Fitting a minibinder to a bacterial nitrite transporter

A protein surface built largely from loops poses a mixed chemical problem. Hydrophobic side chains lie among charged ones and exposed backbone groups, and a binder must cover the first without depriving the others of polar partners. The target here, a bacterial nitrite transporter, presents such a site to a helical minibinder of 63 residues.

Target sequence: MIDHNKYLAGRYLEGGRVWPFVDCYGLVLEVRRDLGLPDWPEWADIRAGDGSMVEVAGKWFPTLTPCEPEEGALIALYQGSEMRHVGVVVRCGASLEAMEITQKQRTICLPLHRLKRRFVRVEYYK

Starting binder sequence: QRFRRSLAQYAAMTDAEFDEVKEAIAREQKRRLRRAGVSEERTQEIVARFRELFDELGEELRQ

All structures and effects on binding described here are computed predictions, not measurements. Each variant is made from the best design so far and compared with it.

The first variant has glutamate in place of Gln29, asparagine in place of Arg42 and glutamate in place of Leu57, which together are predicted to make the binder far less potent. In the starting design, Gln29 hydrogen bonds to the target backbone at Arg17 and Phe21, Arg42 forms salt bridges with target Glu14 and Asp45, and Leu57 only grazes the surface. The variant cannot be placed reliably on the target, so its contacts are unknown and no single mutation can be blamed.

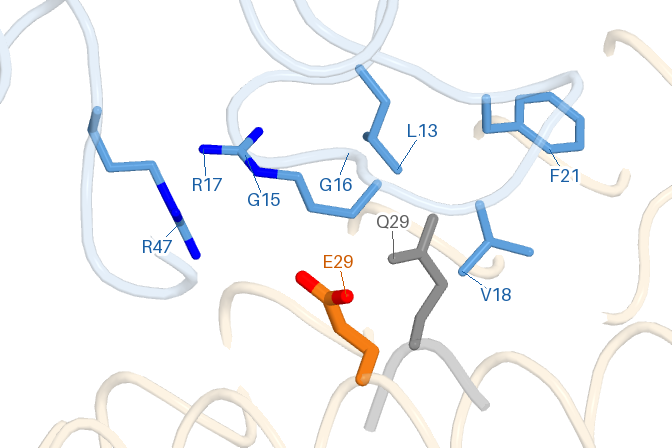
Glutamate in place of Gln29 near target Arg17, Val18 and Phe21, with the old side chain gray, the new one orange and target residues blue. Dashes in these pictures mark polar contacts in a single prediction; the description keeps to bonds found in a majority of the models.

Modelled with tyrosine in place of Leu7, the binder looks weaker. Leu7, in the first helix, rests against target Leu8 and Ala9, whereas tyrosine keeps only Ala9. The hydrogen bond from Gln29 to target Phe21 also disappears, as does packing between Phe50 and target Leu13. The flat ring may fit this patch less well than a branched aliphatic side chain.

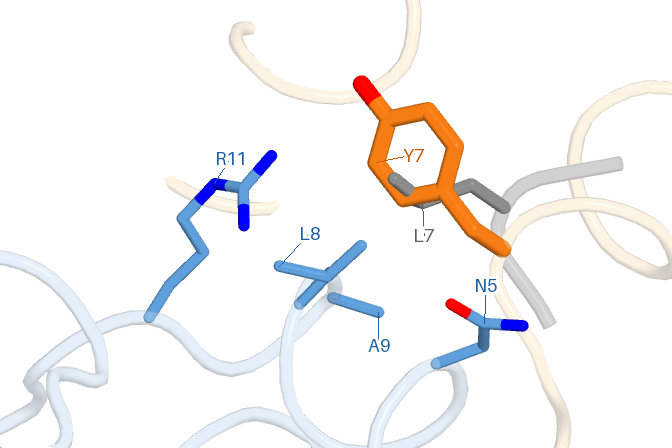
Tyrosine in place of Leu7, with target Asn5, Leu8, Ala9 and Arg11.

Threonine in place of Ser6 gives essentially no change in predicted binding. Neither side chain makes a lasting target contact from this position in the binder's opening loop, and the starting design remains the best so far.

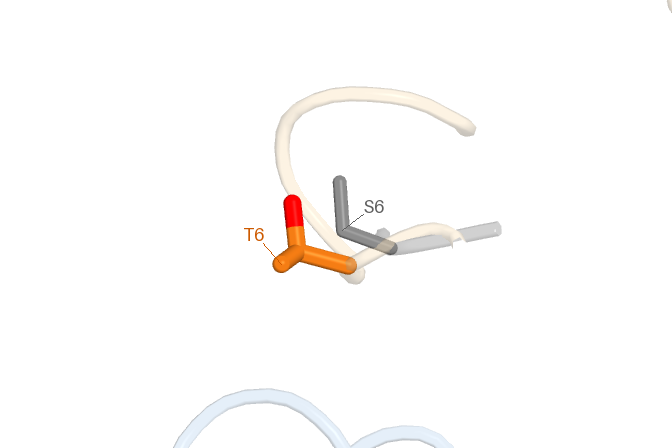
Threonine in place of Ser6, with no target residue near enough to draw.

Combining threonine in place of Ser6 with alanine in place of both Phe50 and Phe54 is expected to render the binder far more potent. In the third helix, Phe50 lies against target Leu13 and Phe21, which Ala50 scarcely reaches, while Ala54 retains the contact with target Phe21. New packing appears between Thr6 and target Asn5, Tyr10 and target Ala9, and Ile25 and target Phe21.

Removing two bulky rings may let the binder settle more closely around the target's own hydrophobic side chains. The neutral result for threonine alone points toward the alanines, although their separate contributions are unknown. All three mutations are carried forward.

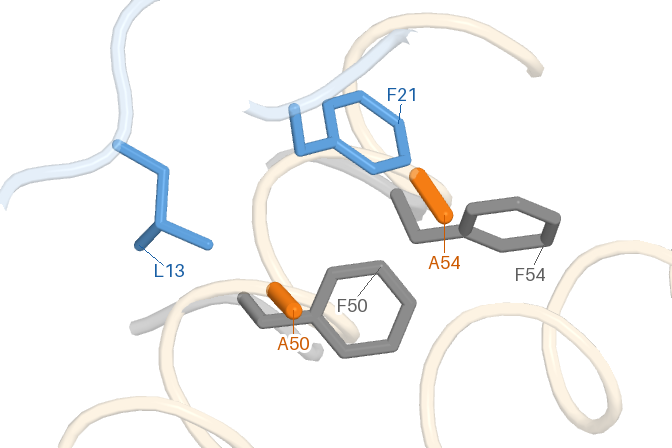
Alanine in place of Phe50 and Phe54, with target Leu13 and Phe21.

In the calculation, methionine in place of Glu45 looks neutral. The glutamate only brushes target Arg47 and methionine finds no steady partner, so there is little to lose or gain.

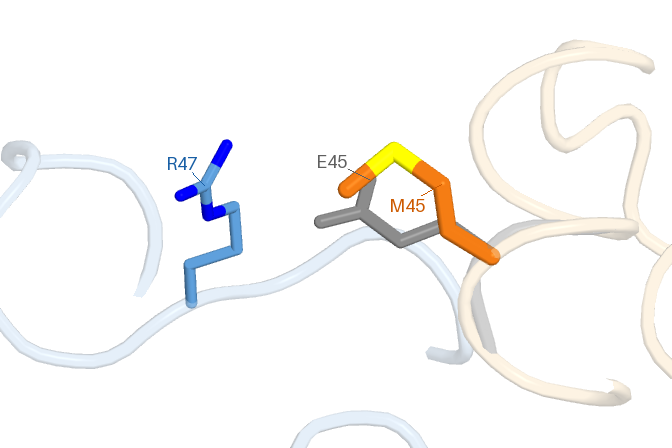
Methionine in place of Glu45, with target Arg47.

Phenylalanine in place of Leu57 leaves predicted binding about the same. The ring packs against target Arg11 and Phe21, which leucine hardly reaches. Elsewhere, Ile46 shifts from target Leu13 to Asp45, and Val38 loses its contact with that aspartate. The gains and losses may cancel, and leucine is retained.

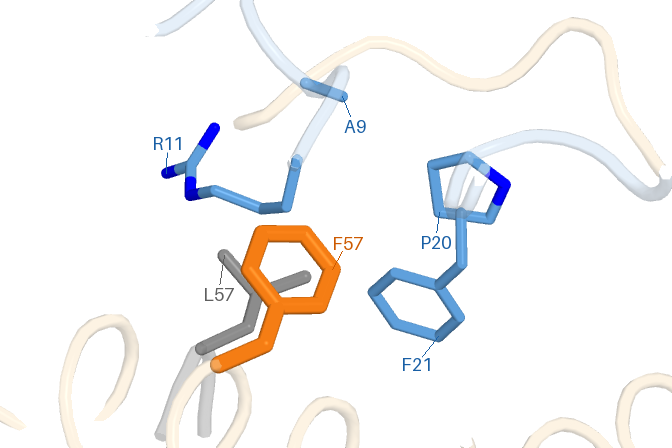
Phenylalanine in place of Leu57, with target Ala9, Arg11, Pro20 and Phe21.

Tryptophan in place of Gln1 is predicted to leave the binder equally potent. Neither residue holds a contact with the target, and a large hydrophobic group presumably offers little at a chain end where it has nothing to cover.

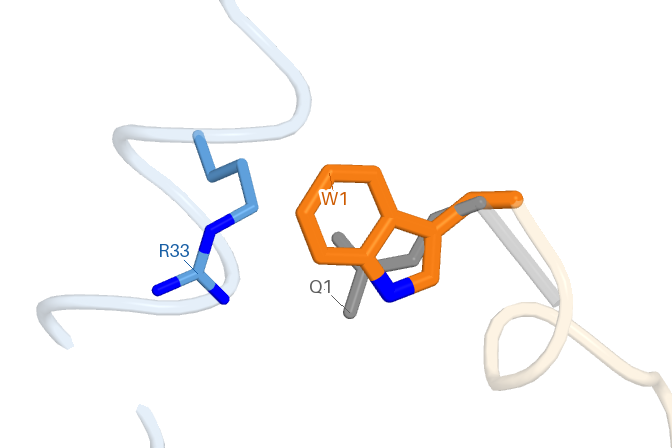
Tryptophan in place of Gln1, with target Arg33.

When valine is modelled in place of Leu53, binding looks much as before. Leucine packs against target Leu13 and Phe21. Valine keeps Phe21 and exchanges Leu13 for target Arg11, while the binder's Leu57 closes on Phe21, perhaps compensating for the shorter side chain.

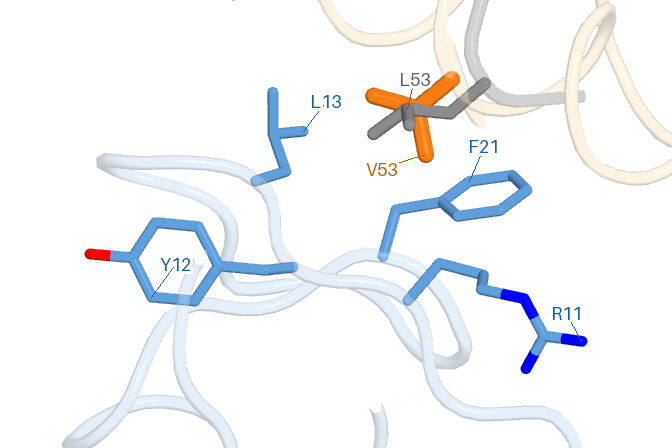
Valine in place of Leu53, with target Arg11, Tyr12, Leu13 and Phe21.

Aspartate in place of Tyr10 brings no clear change in computed binding. The ring's packing against target Ala9 and Pro20 is lost, and aspartate makes no lasting contact. The first helix finds other partners, with Leu7 leaving target Leu8 and Ala9 for Phe21, and Ala8 meeting target Ala9. This rearrangement may offset the loss, but tyrosine stays in the design.

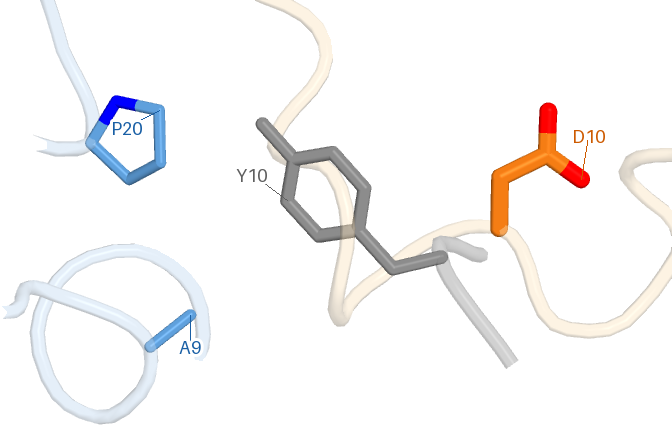
Aspartate in place of Tyr10, with target Ala9 and Pro20.

Asparagine in place of Arg4 is predicted to make the binder more potent. Arginine forms a salt bridge with target Asp34, but it also lies against the positively charged target Lys6. Asparagine gives up the salt bridge and hydrogen bonds to that lysine while still packing against it. Replacing a repulsion with a neutral polar contact appears to be worth more than the lost ion pair, and Asn4 is carried forward.

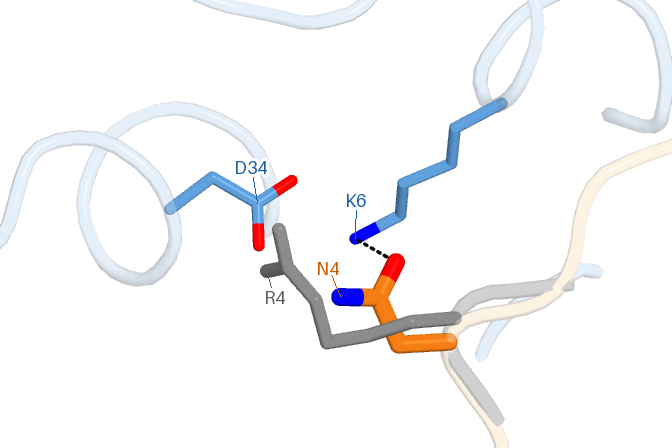
Asparagine in place of Arg4, with target Lys6 and Asp34.

Modelled on its own, glutamate in place of Leu57 looks like a step down. Where leucine skims target Arg11 and Phe21, glutamate forms salt bridges with target Arg11 and Arg106, although Arg32 loses its packing against target Val18. The new contacts alone would suggest a gain. One possibility is that they fail to repay the cost of stripping water from a carboxylate beside a hydrophobic patch.

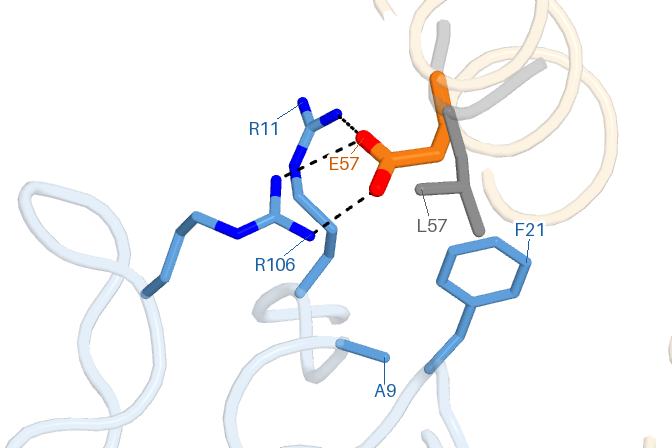
Glutamate in place of Leu57, with target Ala9, Arg11, Phe21 and Arg106.

Tyrosine in place of Phe3 yields about the same predicted binding. Either ring packs against target Val18. The variant adds a backbone hydrogen bond with target Lys6 and a bond from Arg32 to the backbone of target Arg17, but Asn4 no longer packs against the lysine. Phenylalanine is retained.

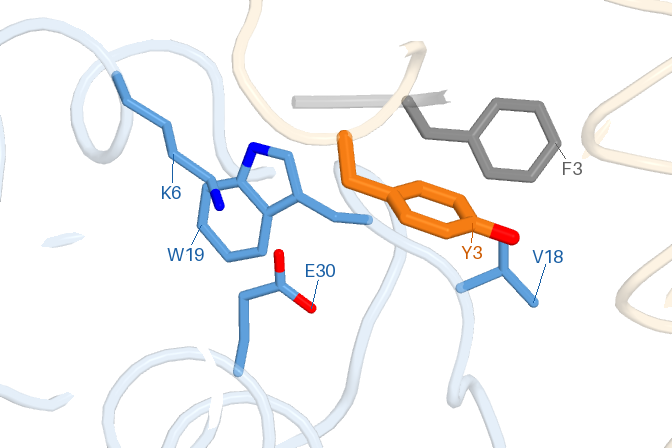
Tyrosine in place of Phe3, with target Lys6, Val18, Trp19 and Glu30.

Tyrosine in place of Lys30 is expected to render the binder more potent. Neither side chain at this position in the second helix makes a steady target contact, so local contacts do not explain the result. Farther away, Arg2 gains a salt bridge with target Glu30 and packing against target Arg33, while approaching the like charge of target Lys6. Tyr10, Ile25 and Arg42 each lose some packing. The benefit is probably indirect, and Tyr30 joins the best design so far.

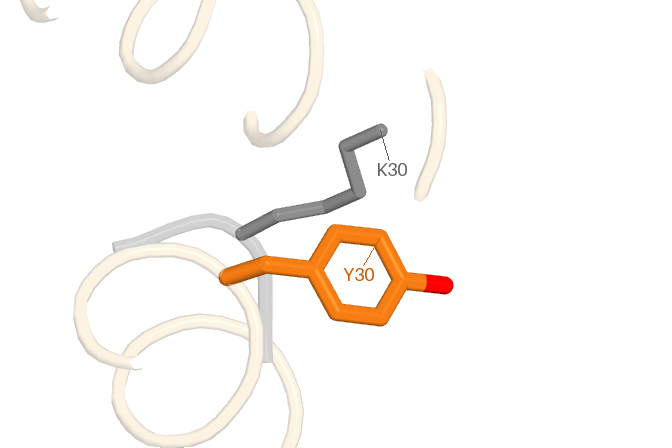
Tyrosine in place of Lys30, with no target residue near enough to draw.

With glutamate in place of Arg49, isoleucine in place of Leu53 and leucine in place of Ala54, the modelled binder looks far weaker. All three positions keep their packing on the patch formed by target Leu13 and Phe21, and Ile53 also reaches target Arg11. However, Arg42 loses both its salt bridge and its packing with target Asp45, and Tyr10 leaves target Ala9. Renewed bulk at position 54 or the reversed charge at 49 could unsettle the helix, but this variant cannot distinguish them.

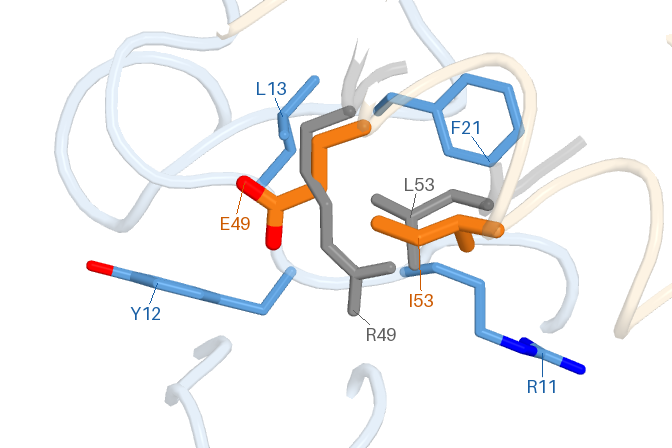
Isoleucine in place of Leu53 and glutamate in place of Arg49, with target Arg11, Tyr12, Leu13 and Phe21.

Glycine in place of Arg2, aspartate in place of Gln29 and arginine in place of Ala54 give a far worse predicted binder. Glycine forfeits salt bridges with target Glu30 and Asp34. Gln29, which by now hydrogen bonds to the backbone of target Arg17, Val18 and Phe21, gives way to a shorter side chain that merely packs against Val18. Arg54 adds a hydrogen bond to the backbone of target Trp19, but also puts bulk and charge against target Phe21. Any of the three mutations may contribute.

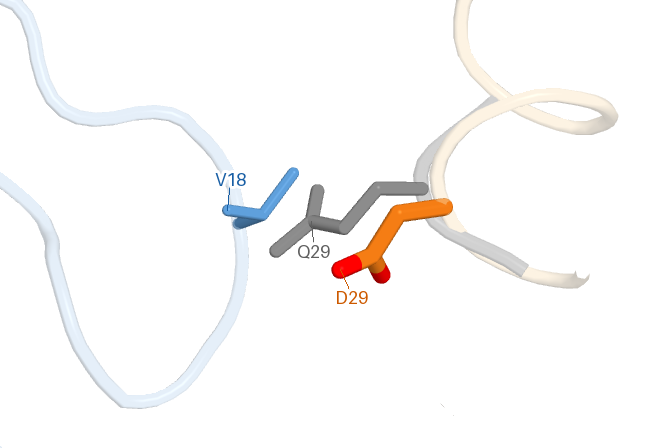
Aspartate in place of Gln29 beside target Val18, with the old binder laid onto the new pose.

Tryptophan in place of Leu7 is predicted to make the binder less potent. Like tyrosine, it keeps target Ala9 and loses target Leu8, again suggesting that an aromatic ring fits poorly here. Some packing is gained elsewhere, but Arg2 loses its hold on target Glu30 and Arg33.

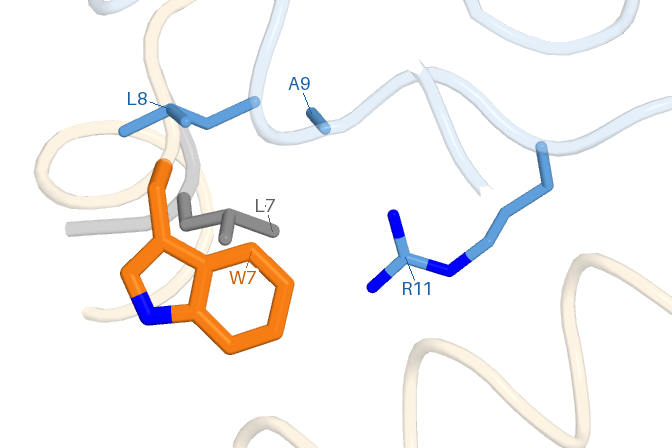
Tryptophan in place of Leu7, with target Leu8, Ala9 and Arg11.

Computed together, tyrosine in place of Glu28, isoleucine in place of Gln29 and leucine in place of Ile46 look like a large step down. Positions 28 and 29 still pack against target Val18, and position 46 against target Leu13 and Gly15. What disappears is the hydrogen bonding from Gln29 to the target backbone, which a hydrocarbon side chain cannot supply. That is the likeliest cause, although the other mutations are not excluded.

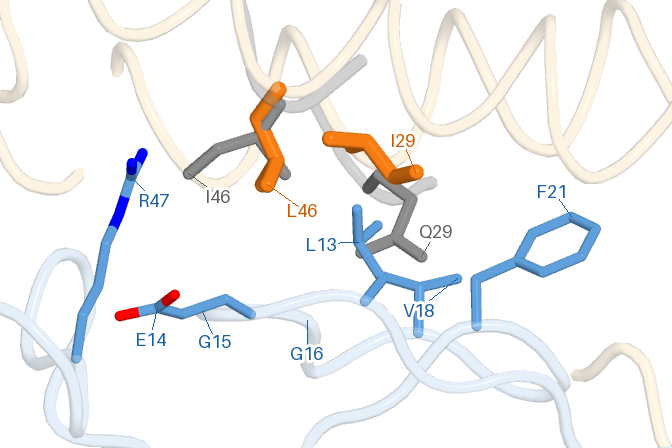
Leucine in place of Ile46 and isoleucine in place of Gln29, with target Leu13, Gly15, Val18 and Phe21.

Methionine in place of Leu7 gives weaker predicted binding. It too touches target Ala9 without packing against target Leu8, and Arg2 loses its salt bridge with target Glu30. Because methionine is hydrophobic and close to leucine in size, the result suggests that leucine's branched shape matters.

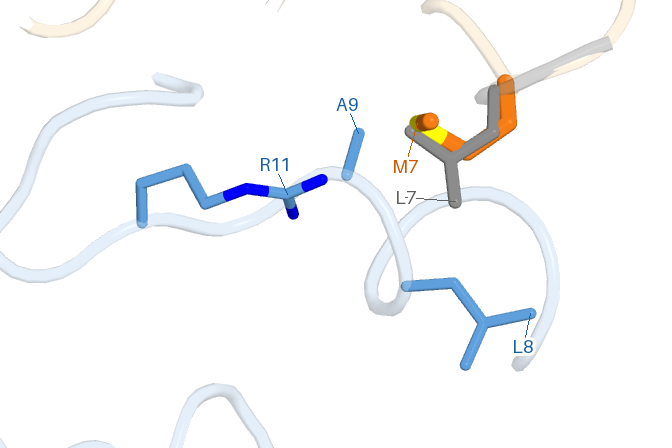
Methionine in place of Leu7, with target Leu8, Ala9 and Arg11.

Glutamine in place of Leu57 is expected to leave the binder about equally potent. It replaces leucine's glancing contacts with a hydrogen bond to the backbone of target Ala9 and packing against target Arg11. The mutation is not kept, but tolerance of this amide suggests that the penalty for the similarly shaped glutamate arises from its charge.

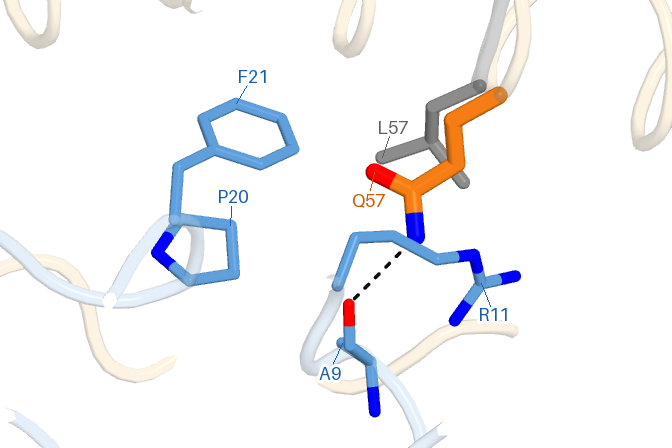
Glutamine in place of Leu57, with target Ala9, Arg11, Pro20 and Phe21.

The best design overall has asparagine in place of Arg4, threonine in place of Ser6, tyrosine in place of Lys30, and alanine in place of Phe50 and Phe54. It is predicted to bind far better than the starting design, and its interface is modelled with confidence.

Final binder sequence: QRFNRTLAQYAAMTDAEFDEVKEAIAREQYRRLRRAGVSEERTQEIVARARELADELGEELRQ

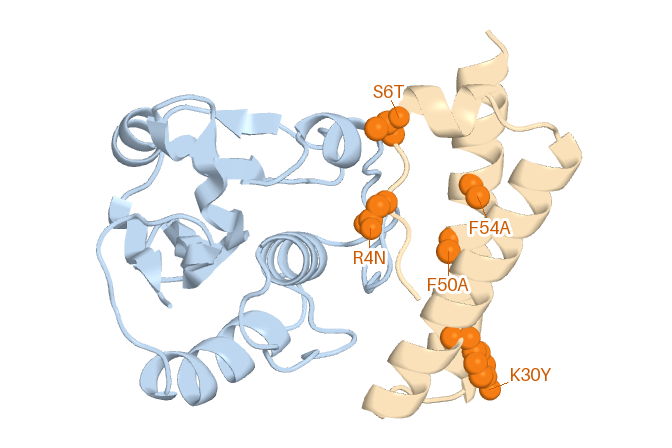
The whole final complex, with the target pale blue, the binder pale orange and side chains that differ from the start shown as orange spheres.

The predictions favor a binder that covers the target's hydrophobic loop residues without crowding them. Ile25, Ile46, Arg49 and Leu53 gather around target Leu13 and Phe21, with small side chains at binder positions 50 and 54, while Phe3 and Glu28 lie against target Val18. Position 29 appears to need glutamine's long, neutral amide to reach the target backbone. Every variant lacking it fares far worse, though each also carries other mutations. At position 7, beside target Leu8 and Ala9, leucine is favored over tyrosine, tryptophan and methionine.

Around this center, the predictions favor a neutral hydrogen bonding residue at position 4 beside target Lys6 and, for less evident reasons, tyrosine at position 30. The best design also pairs Arg2 with target Glu30 and Asp34, Arg42 with target Asp45, and Glu60 with target Arg11 and Arg106. The choices to avoid are positive charge at position 4, negative charge at 57, loss of the amide at 29 and, probably, bulky side chains at 50 and 54.